Tuning a minibinder against a bacterial HigB toxin

The target, a HigB family toxin from a type II toxin-antitoxin system: MNHFNIIKRSTLIEFYTKYPDAKKPIELWYSEIRESDFSNFNELKAVYKHASIVATNNRVVFNIKGNNYRLVVKINFYTKQIFIIWFGTHKDYDKIDVETISYKK

The starting binder, 90 residues long: MSERYDELKREFYRVYDRQNPENKRLLRRVWRRLESKFYQAANGELSMEALWEENYKRQEEIYEYIEEEDFDELIVIWHDIVKEVERLRQ

The binder's third and fourth helices and their connecting loop rest against a patch of target strands and loops. There the target offers hydrophobic side chains (Ile7, Phe83), tyrosines (Tyr78, Tyr103), polar groups (Asn5, Asn76, Thr79, Gln81) and positive charges (Lys8, Arg59, Lys74).

Nothing here is measured: the structures are computed, and each effect comes from comparing modelled interfaces. Every round makes one swap in the binder and compares it with the parent, the best design up to that point.

1. Q: What does H79L, in the fourth helix, do? A: It is predicted to be very harmful. The parent's His79 rests against the target's Tyr78 and Thr79, but with leucine no reliable complex emerges. Histidine's flat, polar ring may suit this spot, though there are no new contacts to test that idea against.

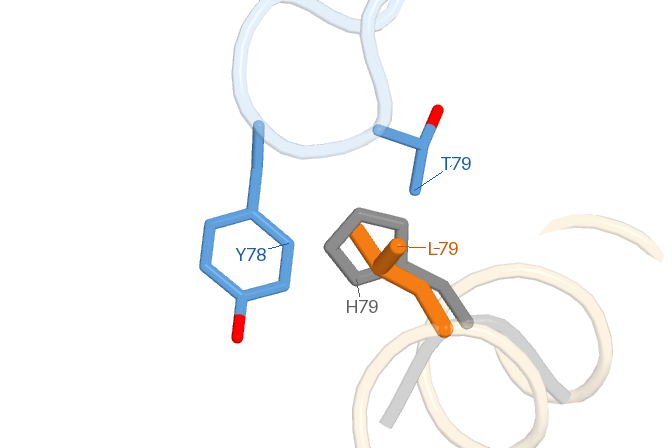
H79L near the target's Tyr78 and Thr79, with the old side chain in gray, the new one in orange and target residues in blue. Throughout, dashed lines are the polar contacts of just the one model drawn; some don't hold up in repeat predictions, and the text doesn't count them.

2. Q: How does Q59T fare in the third helix? A: Predicted binding is reduced. The binder's Gln59 touches the target's Ile7 and hydrogen bonds to its Gln81. Threonine keeps only the Ile7 contact, probably because its hydroxyl sits too close to the backbone to reach Gln81.

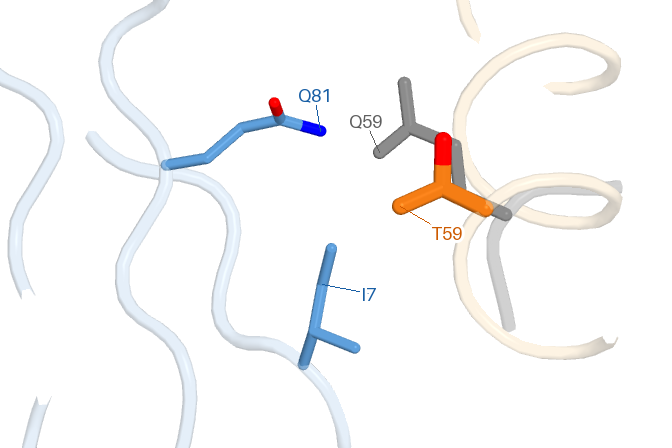
Q59T with the target's Ile7 and Gln81.

3. Q: What happens with E64Y, in the connecting loop? A: The result is a large predicted loss. The binder's Glu64 forms a salt bridge with the target's Lys8. Tyrosine instead lies against Lys8 and Tyr103 and hydrogen bonds to Thr11, all on the target, while the binder's Gln59 leaves Ile7. The new contacts apparently cannot make up for the missing charge pair.

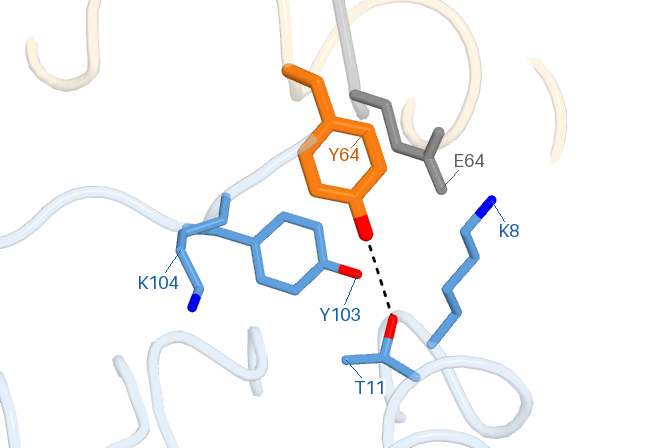
E64Y among the target's Lys8, Thr11, Tyr103 and Lys104.

4. Q: What is the effect of Y63K, in the third helix? A: It is predicted to be strongly deleterious. The binder's Tyr63 nestles among the target's Ile7, Phe83 and Tyr103 and hydrogen bonds to the backbone of Ile84. Lysine retains only Tyr103. The binder's Gln59 also loses Ile7, and its Glu64 loses the Lys8 salt bridge. A flexible, positive side chain seems a poor match for this largely hydrophobic spot.

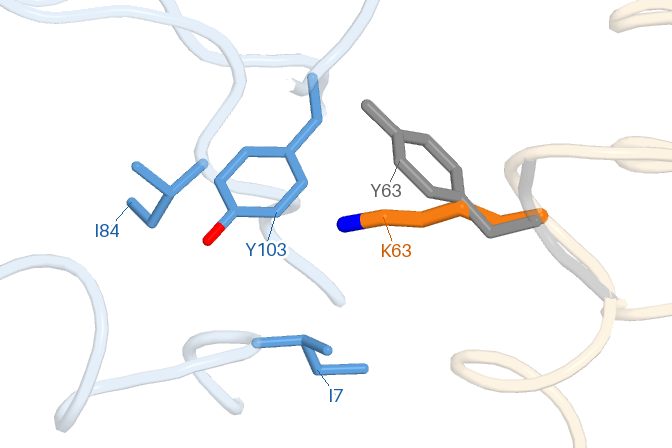
Y63K with the target's Ile7, Ile84 and Tyr103, the old binder overlaid on the new pose.

5. Q: And E60Y, a turn earlier in that helix? A: Predicted binding is sharply reduced. Tyrosine touches the target's Ile7 and Lys8 just as glutamate does, but its neighbours rearrange. The binder's Tyr56 gains a hydrogen bond to Asn5, and its Glu64 meets Lys104 but gives up the Lys8 salt bridge. Its Gln59 and Tyr63 lose Ile7 and Phe83, respectively. The bulky ring may be pushing the helix out of position.

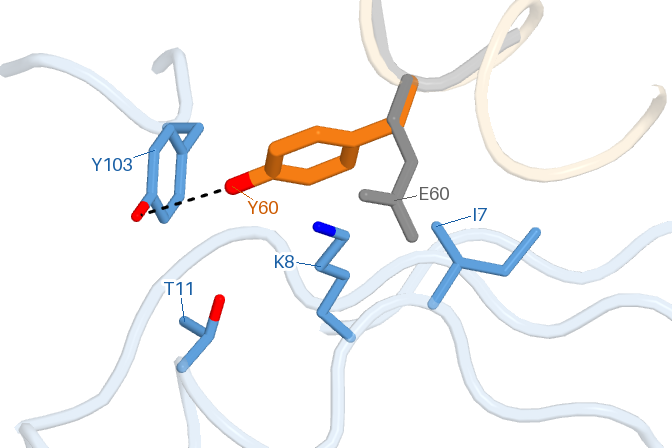
E60Y with the target's Ile7, Lys8, Thr11 and Tyr103, the old binder overlaid on the new pose.

6. Q: How does the fourth helix respond to E68P? A: The swap is predicted to be very harmful. The binder's Glu68 forms salt bridges with the target's Arg59 and Lys74, whereas proline touches Phe83 and Ser102. New contacts appear elsewhere, but the binder's Asp72 loses its Lys74 salt bridge and its Tyr63 loses the bond to Ile84. Both the missing charge and proline's rigid backbone could contribute.

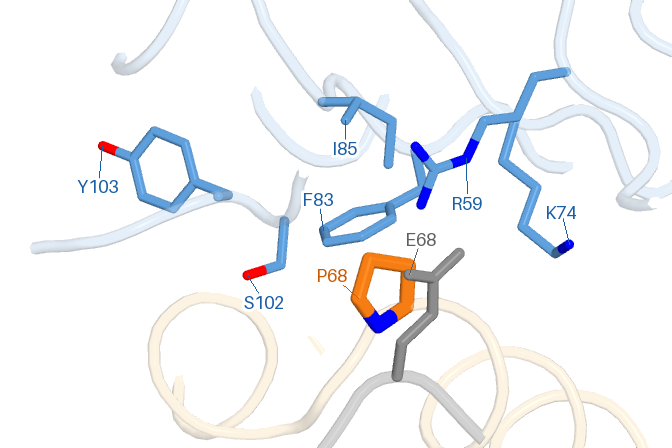
E68P with the target's Arg59, Lys74, Phe83 and Ser102.

7. Q: What comes of H79I? A: It brings a large predicted loss. As with leucine, the model cannot place the binder with confidence, so nothing dependable replaces histidine's contacts with the target's Tyr78 and Thr79. Hydrophobic bulk alone seems insufficient here.

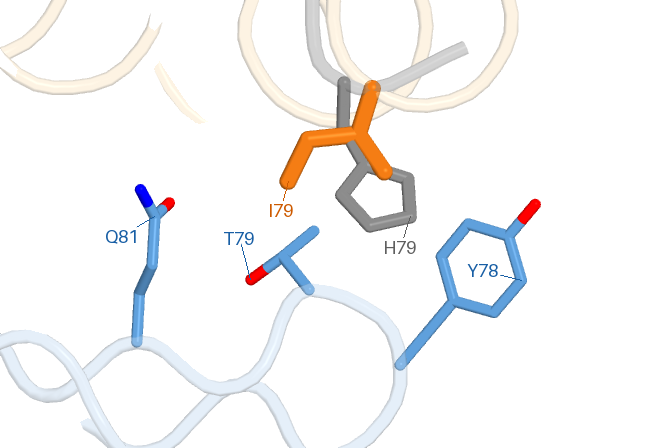
H79I near the target's Tyr78, Thr79 and Gln81.

8. Q: What does E64D do in the loop? A: It is predicted to be beneficial, and this design becomes the parent. Aspartate keeps glutamate's salt bridge with the target's Lys8, and the binder's Glu67 now meets the target's Lys104. The shorter acid may let the loop settle closer to the target's tail while preserving the charge pair.

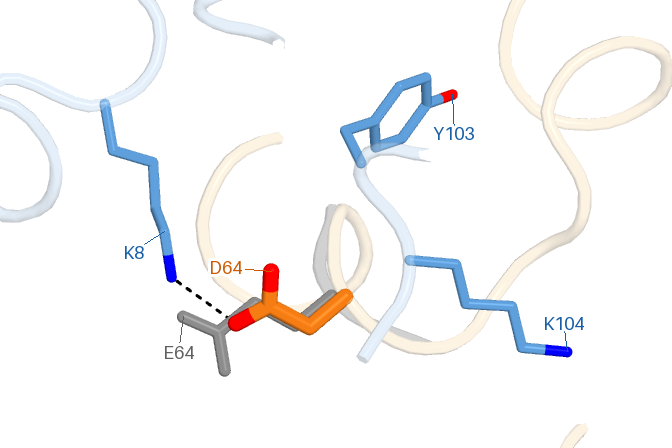
E64D with the target's Lys8, Tyr103 and Lys104.

9. Q: How does E68S compare with the new parent? A: Predicted binding is greatly reduced. The binder's Glu68 pairs with the target's Arg59 and Lys74 and also touches Tyr103. Serine manages only a hydrogen bond to Lys74, and the binder's Glu67 loses its contact and salt bridge with Lys104. Together with the proline result, this suggests that position 68 needs glutamate's charge and reach.

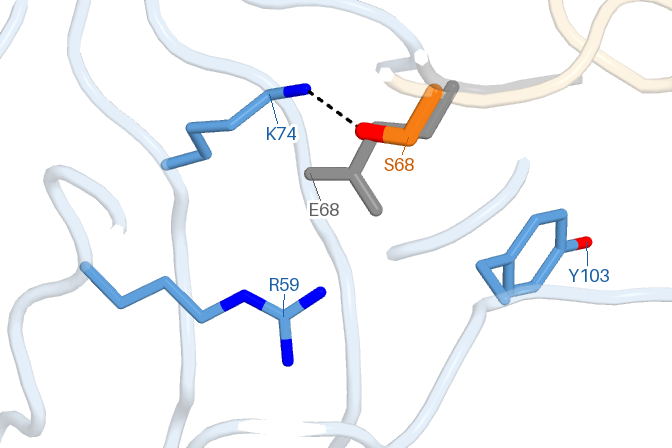
E68S with the target's Arg59, Lys74 and Tyr103.

10. Q: What about F71A, further along the fourth helix? A: This swap is predicted to be highly deleterious. The binder's Phe71 lies against the target's Phe83, while alanine makes no lasting contact. The binder's Tyr56 also leaves Gln81, and its Tyr63 loses Lys8 and the bond to Ile84. The ring probably both covers hydrophobic surface and steadies the neighbouring helix.

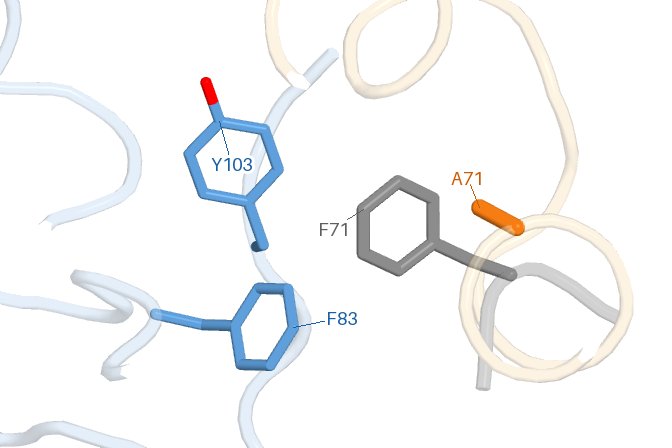
F71A with the target's Phe83 and Tyr103.

11. Q: What follows from I75V, in the same helix? A: There is a predicted gain, and the swap joins E64D in the parent. Isoleucine touches the target's Asn76 and Phe83; valine touches Thr79 and Phe83. Back in the loop, the binder's Asp64 gains a salt bridge and a backbone-to-backbone hydrogen bond with the target's Lys105. Removing a methyl group may let the helix sit more snugly.

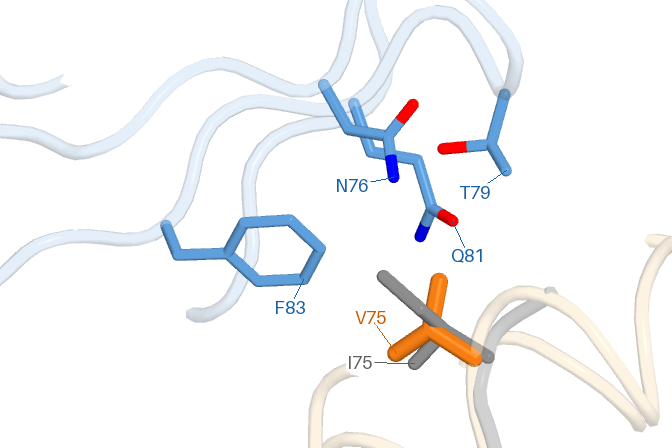
I75V with the target's Asn76, Thr79, Gln81 and Phe83.

12. Q: How does Y56H fare in the third helix? A: It is predicted to be harmful. The binder's Tyr56 spans the target's Asn5 and Gln81, but histidine reaches only Asn5. The binder's Asp64 also parts from the target's Lys105. The smaller ring likely covers too little of this polar edge.

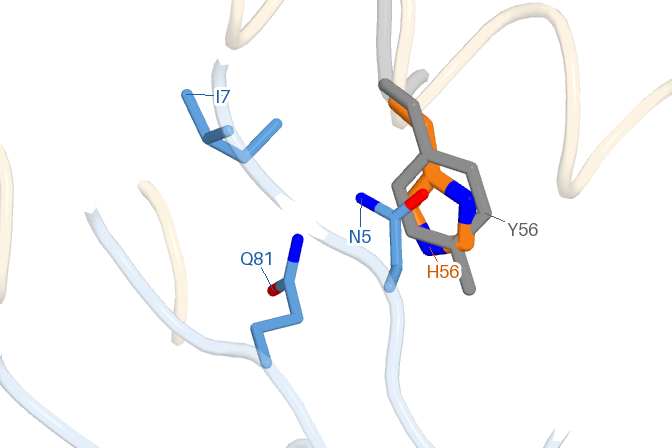
Y56H with the target's Asn5, Ile7 and Gln81.

13. Q: What is the effect of Y63V? A: Predicted binding is reduced. Valine keeps tyrosine's contacts with the target's Ile7, Lys8 and Phe83, but not Tyr103 or the hydrogen bond to Ile84. The binder's Asp64, Glu68 and Phe71 find new partners, while its Glu60 leaves Ile7 and Asp64 loses its bonds to Lys105. The retained hydrophobic contacts may explain why the loss is milder than with lysine.

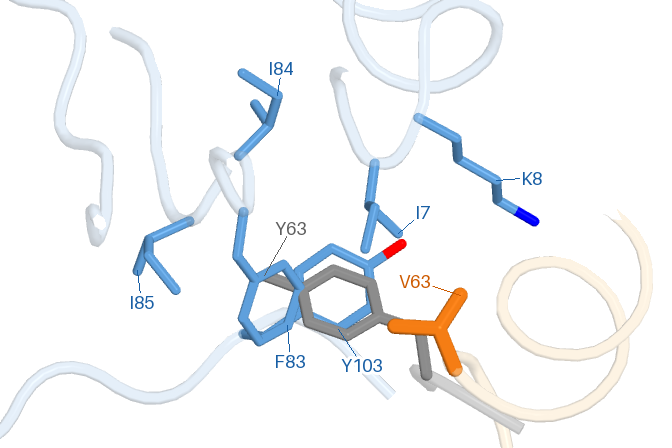
Y63V with the target's Ile7, Lys8, Phe83, Ile84 and Tyr103.

14. Q: What happens with H79R? A: Once more the predicted loss is large. Arginine gives no trustworthy binding arrangement, where histidine sits against the target's Tyr78 and Thr79. Since a long polar side chain fares as poorly as the aliphatic ones, the compact ring itself may be what matters.

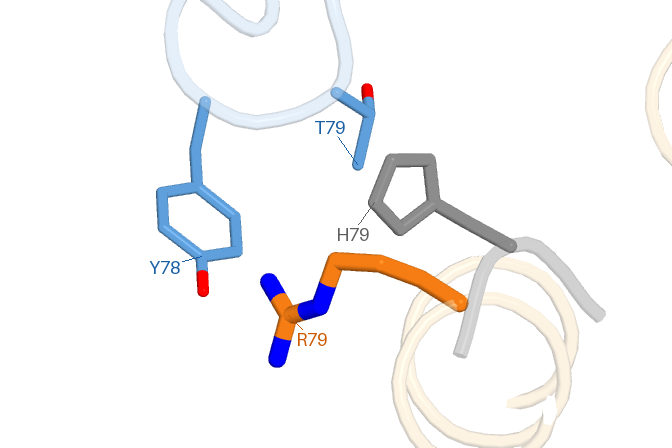
H79R near the target's Tyr78 and Thr79.

15. Q: What does Q59A do? A: It is predicted to be strongly deleterious. Glutamine's hydrogen bond to the target's Gln81 disappears, and alanine merely grazes Ile7. The binder's Asp64 also loses its bonds to Lys105. Threonine lacks the Gln81 bond too, but holds on to Ile7, which may account for its smaller loss against the earlier parent.

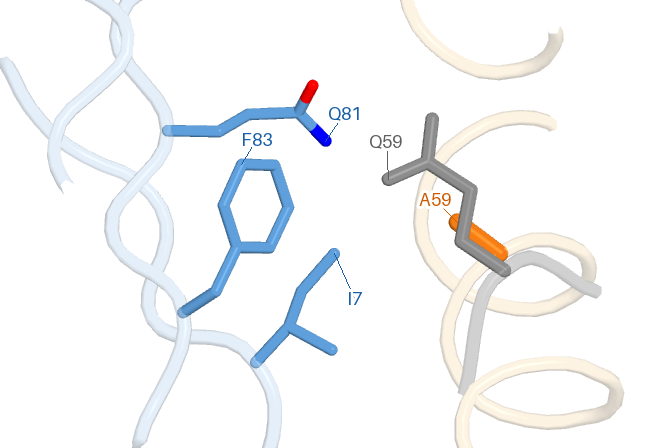
Q59A with the target's Ile7, Gln81 and Phe83.

16. Q: And Y63L? A: Predicted binding falls steeply. Leucine touches the target's Lys8 and Tyr103 but gives up Ile7, Phe83 and the Ile84 hydrogen bond, and the binder's Asp64 lets go of Lys105. Hydrophobicity alone seems not to be enough. Leucine and lysine both miss Ile7 and Phe83, whereas the less damaging valine keeps them, which points to those contacts as important.

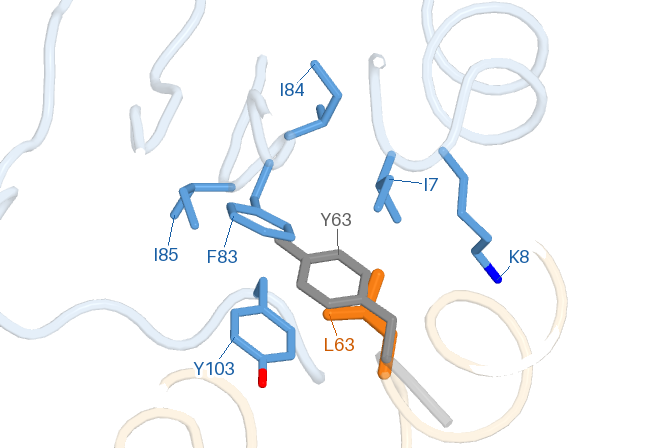
Y63L with the target's Ile7, Lys8, Phe83, Ile84 and Tyr103.

17. Q: How does D72E fare in the fourth helix? A: It is predicted to be very harmful. Glutamate keeps aspartate's salt bridge with the target's Lys74 and even lies against that side chain, so the local contacts do not explain the result. The binder's Asp64 does lose Lys105, hinting that the extra length shifts the binder.

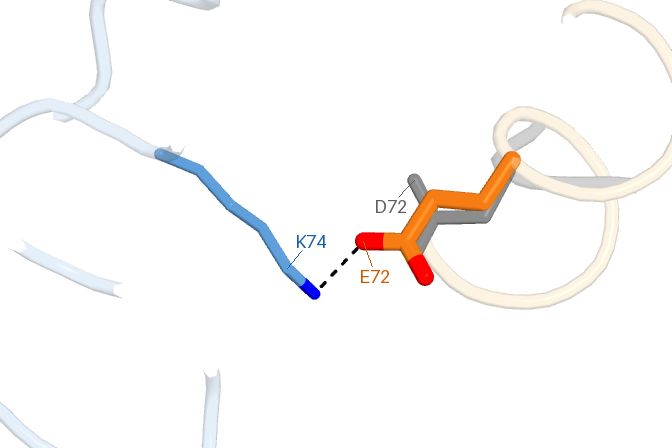
D72E with the target's Lys74.

18. Q: What comes of I66V, in the connecting loop? A: It is predicted to be neutral, and the parent stays as it is. Isoleucine only brushes the target's Tyr103, and valine only brushes Lys104. With so little contact, a methyl group probably makes little difference.

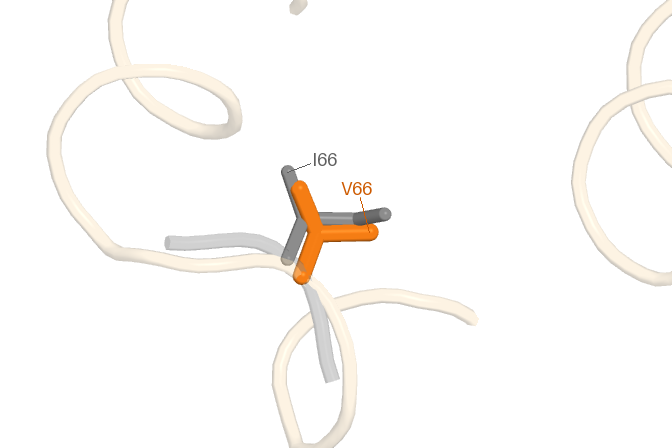
I66V, with no target residue near enough to be drawn.

19. Q: What about D80N, in the fourth helix? A: Predicted binding is essentially unchanged, so the parent keeps aspartate. Both side chains touch the target's Tyr78 and hydrogen bond to it. That bond appears to matter more than the charge, though no swap here tests removing it.

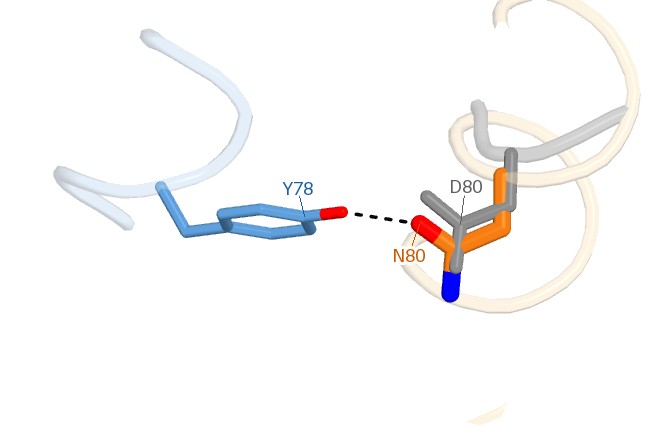
D80N with the target's Tyr78.

The best design overall carries E64D and I75V. Its predicted binding is improved over the start, and its interface is modelled with confidence.

The final sequence: MSERYDELKREFYRVYDRQNPENKRLLRRVWRRLESKFYQAANGELSMEALWEENYKRQEEIYDYIEEEDFDELVVIWHDIVKEVERLRQ

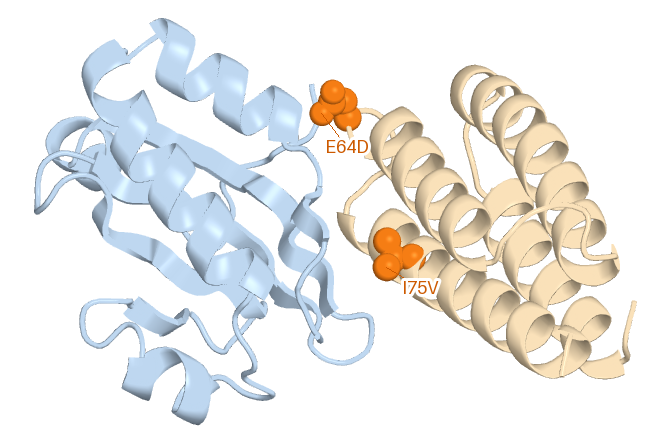
The whole final complex, with the target in pale blue, the binder in pale orange and the side chains changed from the start as orange spheres.

What does this target want from a binder? The predictions favor a hydrophobic centre over the target's Ile7 and Phe83. On the binder, that means Tyr63, which also bonds to the target's backbone, together with Phe71 and a compact valine at 75.

Around that centre, they favor acids of particular lengths. The binder's Asp64 pairs with the target's Lys8 and Lys105, Glu67 with Lys104, Glu68 with Arg59 and Lys74, and Asp72 with Lys74. Aspartate beats glutamate at both 64 and 72, and glutamate beats tyrosine at 60.

At the edges, they favor the binder's Tyr56 and Gln59 beside the target's Gln81, and its His79 against the target's Tyr78 and Thr79. There is some freedom at 66 (isoleucine or valine) and 80 (aspartate or asparagine).

The predictions argue against giving up the rings at 63, 71 and 79, shrinking 56 or 59, putting tyrosine at 60 or 64, and removing the charge at 68. Keeping a local contact is no guarantee, since a swap can also disturb contacts far along the interface.